# Side-chain swaps in an antibody Fv against a clostridial copper chaperone

The target is a copper chaperone from Clostridia.

Target sequence: MKISIKINNLNKSTDVTTIRNILTNEEGIVACEISKAKKEVQIVYDNLTISSEDIINLIEMAGYMIES

Starting Fv: VH: QVQLVQSGAEVKKPGSSVKVSCKASGYIKKGERVSWVRQAPGQGLEYLGYIFPSVGYTNYNDKFKGRVTITADKSTSTAYMELSSLRSEDTAVYYCARYGVLKSSGYIYVWGQGTMVTVSS VL: DVVMTQSPLSLPVTLGQPASISCRSSQSLVNVLGNNYLYWFQQRPGQSPRRLIYKGSNLDSGVPDRFSGSGSGTDFTLKISRVEAEDVGVYYCMQMYQIPHTFGQGTKLEIK

The two are predicted to dock like this:
């Protein structure tokens, strides 16, 4: 499964590192690609192990604002 | 069933530091955070920050201007909060809380018993 | 910071009567999936806080079903359908959508 998430406050290099570390800490995240320029995270995940709701929760509860 | 047990009450002088411990009776699970919240006598709840122990990530309430340091020792299932440059307005009960952000964790949120810190000259 | 405003701050209630506590946030707490990052806690006299409601409307395990949460976005309500003596304490709403997490001022529920 793949999800693309836009993040309004993805502004700093440290934000990229933080989001990558939080996501890759979780079982079921296969790959993530983060573009500061596009303010976007692309995530490949195993939906039997982790849900898209969990992925969104991880990002939001770290203080990042997801754009609808 | 998980319990959080905090270290005992402390009396401190202004300008000193305090370090409060928070030990989980079971292992802190991979996706769980530990937050710290305080409550001055007769007042409401105030967030200090949290640690995500498996990643080492911390986040702090900027109100404390770097006076708060939160750490964890995974081998002992213990989190710590250190508050430096103590002032009389830092007199409060300090709580730790353990919580998960994943559906599989049931979004748990449990509190320790609290640690009274009194700052007086 | 997201400002959380509770009303009333003092709530005297007759035993057996309903109670209602309002919580308003300065910013929306609902995400793109419709989940509200709003939580309700009860603090009985001399005790640590205890969670009642998570994600706006979900009743925590072991919490009596006379408690309920409702609302979305910026306006949330905690209701007690029939107040009992054990419900005395201070009730707090909290948001976990933005850092720092922030609490309402508290509502002190008393039996008159």
């Amino acid at each position: 499964m793949k999800i693309s998430i836009k993040i309004n406050n993805l502004n700093k290099s440290t934000d990229v590192t933080t989001i990558r570390n939080i996501l890759t800490n979780e079982e079921g995240i296969v790959a993530c690609e983060i573009s500061k320029a596009k303010k976007e995270v692309q995530i490949v995940y195993d939906n039997l192990t982790i849900s898209s709701e969990d992925i969104i929760n991880l990002i939001e509860m770290a203080g990042y604002m997801i754009e609808s | 069933q998980v319990q959080l047990v905090q270290s005992g009450a402390e009396v401190k002088k202004p300008g000193s530091s305090v370090k409060v411990s928070c030990k989980a009776s079971g292992y802190i699970k991979k996706g769980e955070r530990v937050s710290w919240v305080r409550q001055a006598p007769g007042q409401g709840l105030e967030y200090l920050g949290y640690i995500f122990p498996s990643v080492g990530y911390t986040n702090y309430n900027d109100k404390f201007k770097g006076r708060v340091t939160i750490t964890a020792d995974k081998s002992t299932s213990t989190a710590y909060m250190e508050l430096s440059s103590l002032r009389s307005e830092d007199t409060a009960v300090y709580y730790c809380a353990r919580y998960g952000v994943l559906k599989s964790s049931g979004y748990i949120y449990v509190w320790g018993q609290g640690t009274m810190v009194t700052v007086s000259s | 910071d997201v400002v959380m405003t509770q009303s009333p701050l003092s709530l005297p209630v007759t035993l057996g009567q309903p109670a209602s506590i309002s919580c308003r946030s300065s910013q929306s707490l609902v995400n793109v999936l419709g989940n509200n990052y709003l939580y309700w806690f009860q603090q009985r006299p001399g005790q640590s806080p205890r969670r009642l409601i998570y994600k706006g409307s979900n009743l925590d395990s072991g919490v009596p079903d006379r408690f309920s949460g409702s609302g979305s976005g910026t306006d949330f309500t905690l209701k007690i359908s029939r107040v009992e003596a054990e419900d005395v304490g201070v009730y707090y709403c909290m948001q976990m959508y933005q850092i720092p997490h922030t609490f309402g001022q508290g509502t002190k529920l008393e039996i008159k």

Every structure and binding outcome here is a computed prediction, not a measurement.

## Step 1: HC K30→L + LC Y97→W

The predicted effect of HC K30→L + LC Y97→W on binding is negative. (HC and LC are the binder's heavy and light chains, each numbered sequentially.) In the starting design, HC K30 in CDR-H1 lies against target N25 and hydrogen-bonds to its backbone, while LC Y97 in CDR-L3 rests on target E60. The variant cannot be placed reliably on the target, so we cannot see what either new side chain does. We keep the starting design.

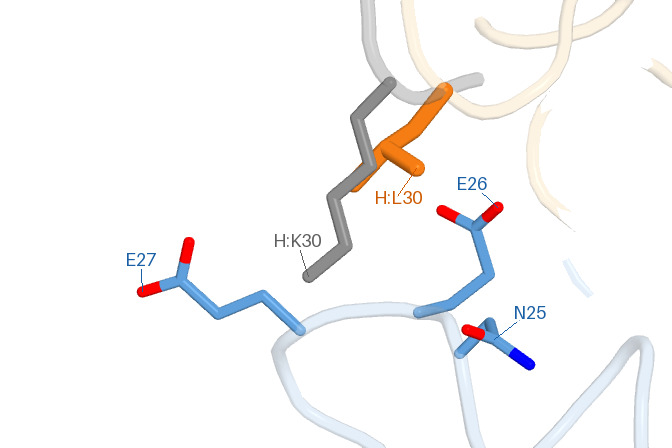
HC K30→L near target N25, E26 and E27, with the old side chain gray, the new one orange and target residues blue. Dashes in these pictures mark polar contacts in a single prediction; some don't hold up in repeat predictions, and the text doesn't count them.

## Step 2: LC N31→V + LC Y97→A

My read on LC N31→V + LC Y97→A is a probable loss in predicted affinity. Both original residues touch target E60, and LC N31 in CDR-L1 also hydrogen-bonds to it. Valine cannot make that side-chain bond, and alanine offers much less surface than tyrosine. A looser hold on target E60 is plausible, but there is no trustworthy pose to check. Neither swap is kept.

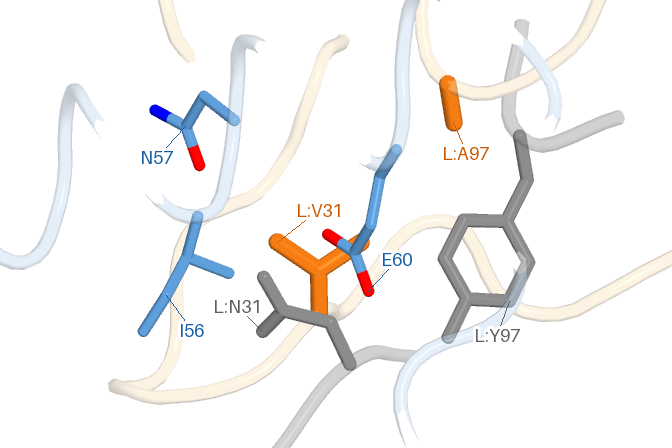
LC N31→V + LC Y97→A beside target I56, N57 and E60.

## Step 3: LC I99→R

Relative to the best design so far, LC I99→R makes the modelled interaction weaker. This CDR-L3 isoleucine only grazes target M61, A62 and G63. A long, charged arginine may be hard to accommodate beside that uncharged patch, though the variant's pose is too uncertain to confirm it. Isoleucine stays.

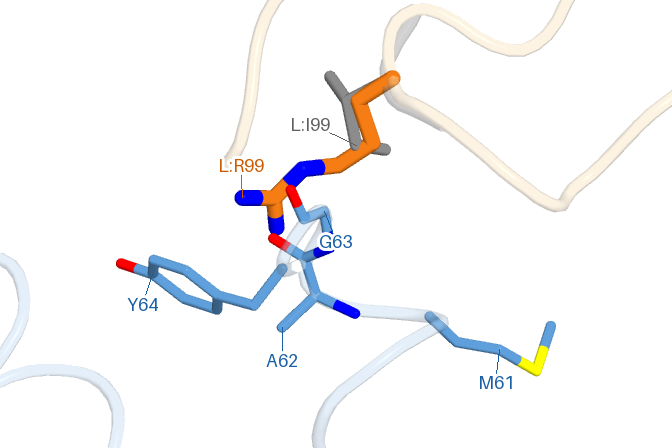
LC I99→R laid onto the earlier design's pose, near target M61, A62, G63 and Y64.

## Step 4: HC R33→F

The computed effect of HC R33→F on binding is strongly positive. The arginine in CDR-H1 hardly reaches target I22 and L58, whereas phenylalanine settles against target M61. All of these are hydrophobic helix residues, so the likely explanation is that a nonpolar ring suits them better than a charge, which is costly to take out of water.

Nearby, the HC G31 backbone gains a hydrogen bond to target E26, and HC Y57 reaches target I22 and bonds to the backbone of target A62. HC K30 and LC Y37 each lose some packing. This variant becomes the best design so far.

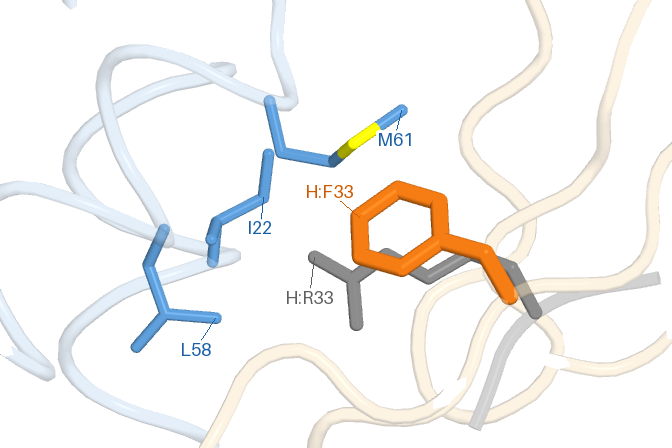
HC R33→F with target I22, L58 and M61.

## Step 5: HC Y99→L + LC I99→P

I read HC Y99→L + LC I99→P as probably making no real difference to predicted affinity. In CDR-H3, leucine covers target M61 as tyrosine does, and in CDR-L3, proline keeps the contact that isoleucine now has with target G63. The aromatic ring seems dispensable here, but neither swap is carried forward.

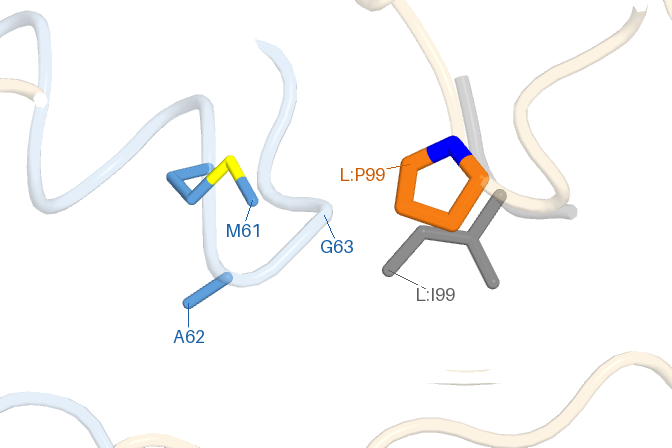
LC I99→P next to target M61, A62 and G63.

## Step 6: HC V101→I + LC K55→Y

Compared with the best design so far, HC V101→I + LC K55→Y weakens the predicted interaction. In CDR-H3, isoleucine retains valine's backbone hydrogen bond to target N57 and its packing against target L58 and M61, and also leans on that asparagine. HC F52 gains contact with target L58.

In CDR-L2, however, LC K55 has a salt bridge to target E53 and a hydrogen bond to target N57, while tyrosine merely brushes the latter. The lost polar contacts or the extra bulk at either site could be responsible. Both swaps are dropped.

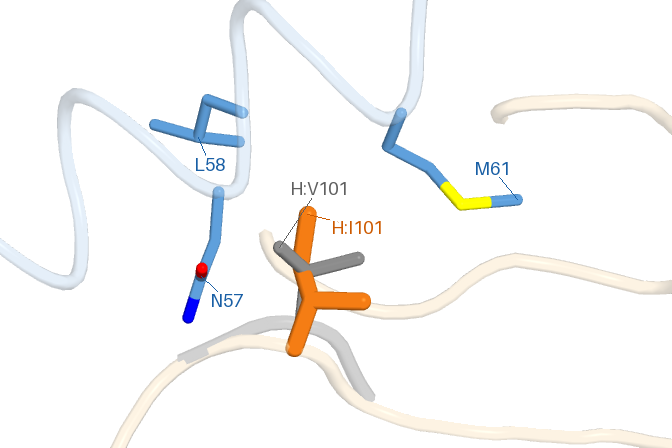
HC V101→I against target N57, L58 and M61.

## Step 7: HC F52→Y

The expected effect of HC F52→Y on binding is neutral. This CDR-H2 ring stays on target I22, and as tyrosine it also reaches target L58 and hydrogen-bonds to target E26. HC V55 picks up target I22, but HC S54 loses its bond to target N25. The changes may cancel, and a new hydrogen bond often just replaces one to water. The best design so far is unchanged.

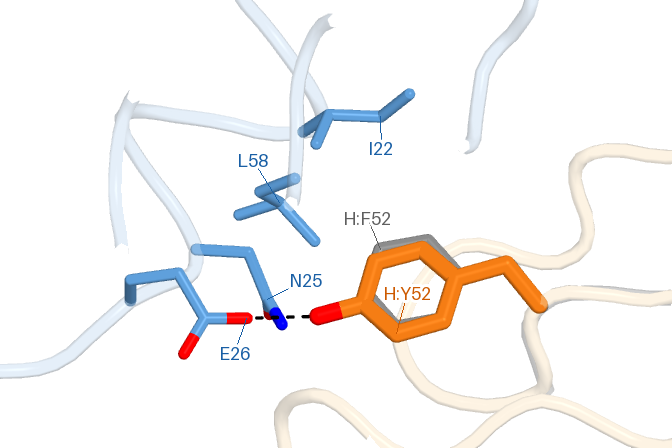
HC F52→Y among target I22, N25, E26 and L58.

## Step 8: HC F52→Y + HC Y57→H

My read on HC F52→Y + HC Y57→H is a likely gain in computed affinity. HC Y52 makes the same contacts as in step 7. Further along CDR-H2, histidine matches the tyrosine it replaces, touching target T18, I22 and A62 and bonding to that alanine's backbone.

Around them, HC F33 gains target L58, and HC Y50 meets target A62 and bonds to its backbone. HC G31 and HC S54 lose their bonds to target E26 and N25, respectively, and HC L102 leaves target L58. Since HC F52→Y alone is neutral, histidine appears to make the difference, at least in this pairing. Perhaps its smaller ring lets its neighbours sit closer. We carry both swaps forward.

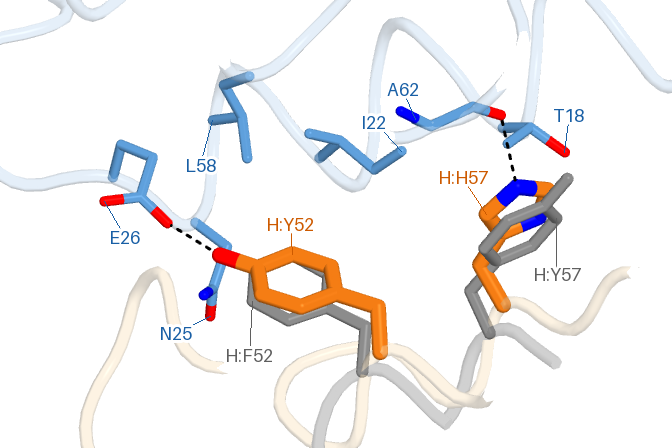
HC F52→Y + HC Y57→H with target T18, I22, N25, E26, L58 and A62.

## Step 9: HC Y99→V + HC V101→P

Against the best design so far, HC Y99→V + HC V101→P leaves the modelled interaction neither stronger nor weaker. Both CDR-H3 positions still touch target M61. Proline keeps the backbone bond to target N57 but gives up target L58, which HC L102 regains. Other heavy-chain contacts come and go. As in step 5, a smaller nonpolar residue seems sufficient at HC 99. Neither swap is kept.

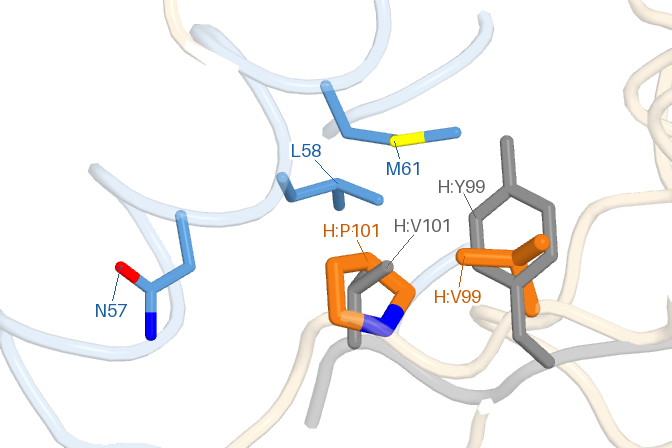
HC Y99→V + HC V101→P beside target N57, L58 and M61.

## Step 10: HC K30→G + LC K55→S

The effect of HC K30→G + LC K55→S on predicted binding is positive. Glycine gives up the contacts of HC K30 with target N25 and only skims target E26. LC K55 by now has little contact with target E53 or N57, and serine has no lasting partner.

New bonds appear elsewhere: HC K29 forms a salt bridge with target E27, the HC G31 backbone regains target E26, and HC Y52 bonds to target N25, although CDR-H2 loses some packing. Glycine's flexibility may help CDR-H1 fit this acidic target loop, but neither swap is tested alone. Both join the best design so far.

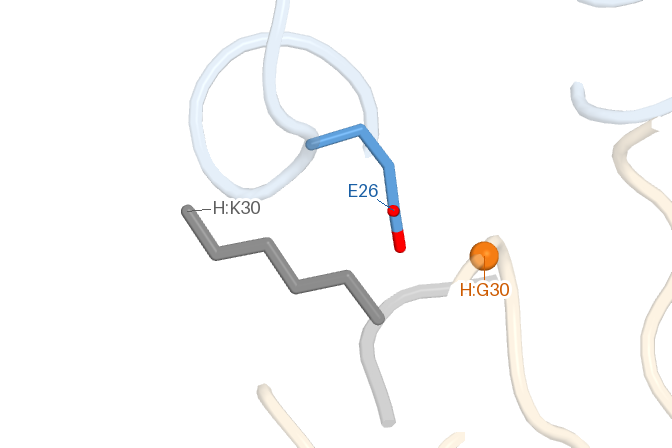
HC K30→G near target E26, with the old binder laid onto the new pose.

## Step 11: LC N35→K

I read LC N35→K as probably no real change in expected affinity. This CDR-L1 position trades a hydrogen bond to target E53 for one to target N57, apparently an even exchange. Notice that placing lysine near a glutamate does not guarantee a salt bridge. Asparagine stays.

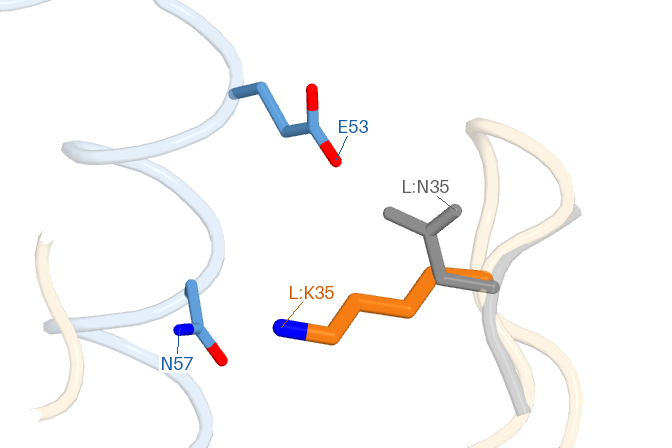
LC N35→K with target E53 and N57.

## Step 12: HC S54→G + LC Y37→L

Relative to the best design so far, HC S54→G + LC Y37→L leaves predicted binding about the same. Glycine loses serine's hydrogen bond to target N25. In CDR-L1, leucine keeps contact with target M61 but loses tyrosine's bonds to target N57 and E60.

HC Y52 and LC V32 gain contacts, which may compensate, yet HC Y50 and HC H57 lose some, so the contacts do not fully explain the tie. We keep neither swap.

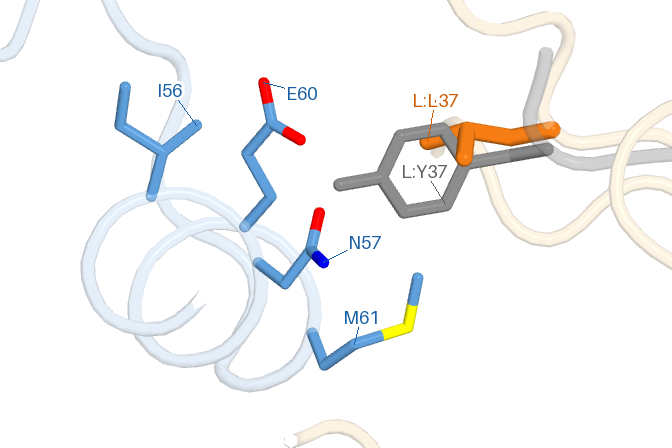
LC Y37→L near target I56, N57, E60 and M61.

## Step 13: HC Y50→R + LC L33→Y

The modelled effect of HC Y50→R + LC L33→Y on binding is negative. In CDR-H2, arginine preserves tyrosine's packing and its bonds to the target backbone at M61 and A62. In CDR-L1, leucine lies on target E53 and I56, while tyrosine shifts to target I56 and I66. Among other rearrangements, LC V32 loses target I66.

Either a charge beside the hydrophobic patch or crowding in CDR-L1 could explain the decline. Both swaps are discarded.

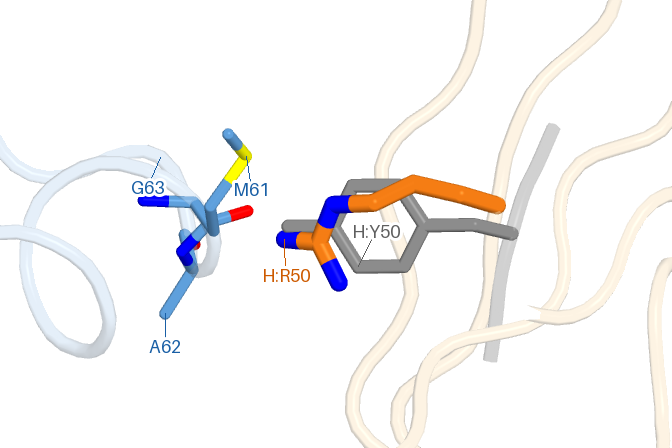
HC Y50→R beside target M61, A62 and G63.

## Step 14: HC H57→Y + HC K103→P

My read on HC H57→Y + HC K103→P is probably a large loss in predicted affinity. Tyrosine keeps histidine's contacts, though it undoes the swap that appears helpful in step 8. In CDR-H3, the HC K103 backbone hydrogen-bonds to target D54, whereas proline, which has no backbone NH, simply rests against it. The salt bridge from HC K29 to target E27 also disappears.

The missing backbone bond is a reasonable suspect, but its cost cannot be separated from that of the reversal. Neither swap is kept.

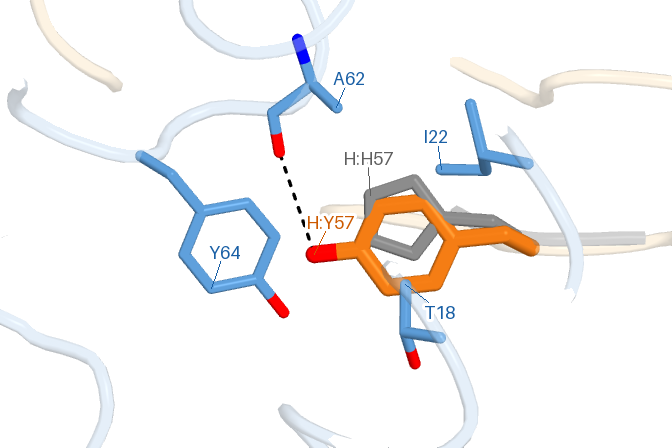
HC H57→Y with target T18, I22, A62 and Y64.

## Step 15: LC Y37→K

Compared with the best design so far, LC Y37→K makes the computed interaction neither stronger nor weaker. Lysine keeps the hydrogen bond to target N57 and forms a salt bridge with target E60, but loses the ring's packing against target E60 and M61. LC Y97 and LC Q98 gain contact with target M65. The gains and losses plausibly balance, and tyrosine stays.

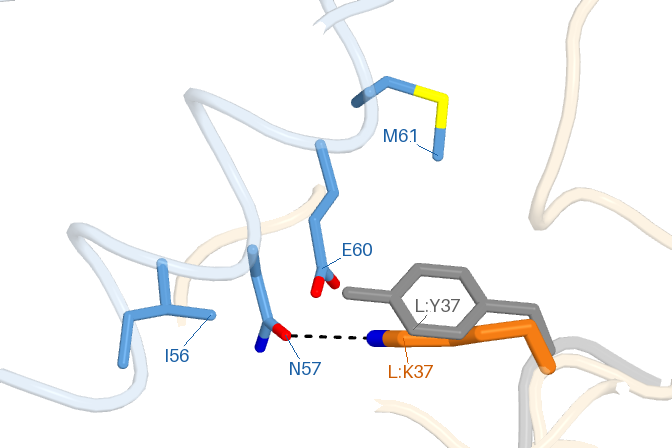
LC Y37→K near target I56, N57, E60 and M61.

## The final design and what the target wants

The best design overall comes from step 10 and carries HC K30→G + HC R33→F + HC F52→Y + HC Y57→H + LC K55→S. It is predicted to bind far better than the start, and its interface is modelled with confidence.

Final Fv: VH: QVQLVQSGAEVKKPGSSVKVSCKASGYIKGGEFVSWVRQAPGQGLEYLGYIYPSVGHTNYNDKFKGRVTITADKSTSTAYMELSSLRSEDTAVYYCARYGVLKSSGYIYVWGQGTMVTVSS VL: DVVMTQSPLSLPVTLGQPASISCRSSQSLVNVLGNNYLYWFQQRPGQSPRRLIYSGSNLDSGVPDRFSGSGSGTDFTLKISRVEAEDVGVYYCMQMYQIPHTFGQGTKLEIK

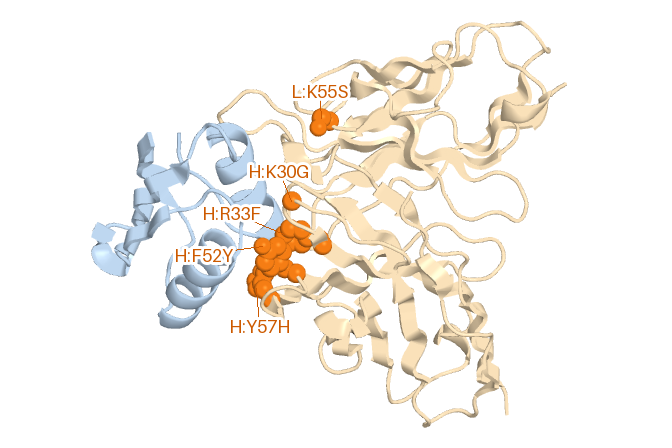
The whole final complex, with the target pale blue, the binder pale orange and side chains that differ from the start as orange spheres.

Above all, the predictions favor nonpolar cover for target I22, L58, M61 and A62. Phenylalanine at HC 33 is the clearest single improvement. HC 99, HC 101 and LC M96 also surround target M61, and the two heavy-chain positions tolerate some other nonpolar residues.

Around that patch, the predictions favor HC H57 paired with HC Y52, with HC Y50 bonding to the target backbone. They also favor the small pair HC G30 and LC S55, in whose presence HC K29 reaches target E27. CDR-L1 offers hydrogen bonds to target E53, N57 and E60 through LC N31, N35 and Y37, of which the last two accept substitutes, and adds aliphatic packing through LC V32 and L33.

The predictions disfavor arginine near the hydrophobic patch, at HC 33, LC 99 and possibly HC 50. The other cautions rest on paired swaps and are less certain: avoid proline at HC 103, whose backbone bonds to target D54, avoid disturbing LC N31 and LC Y97 around target E60, and be wary of added bulk at LC 33, LC 55 or HC 101.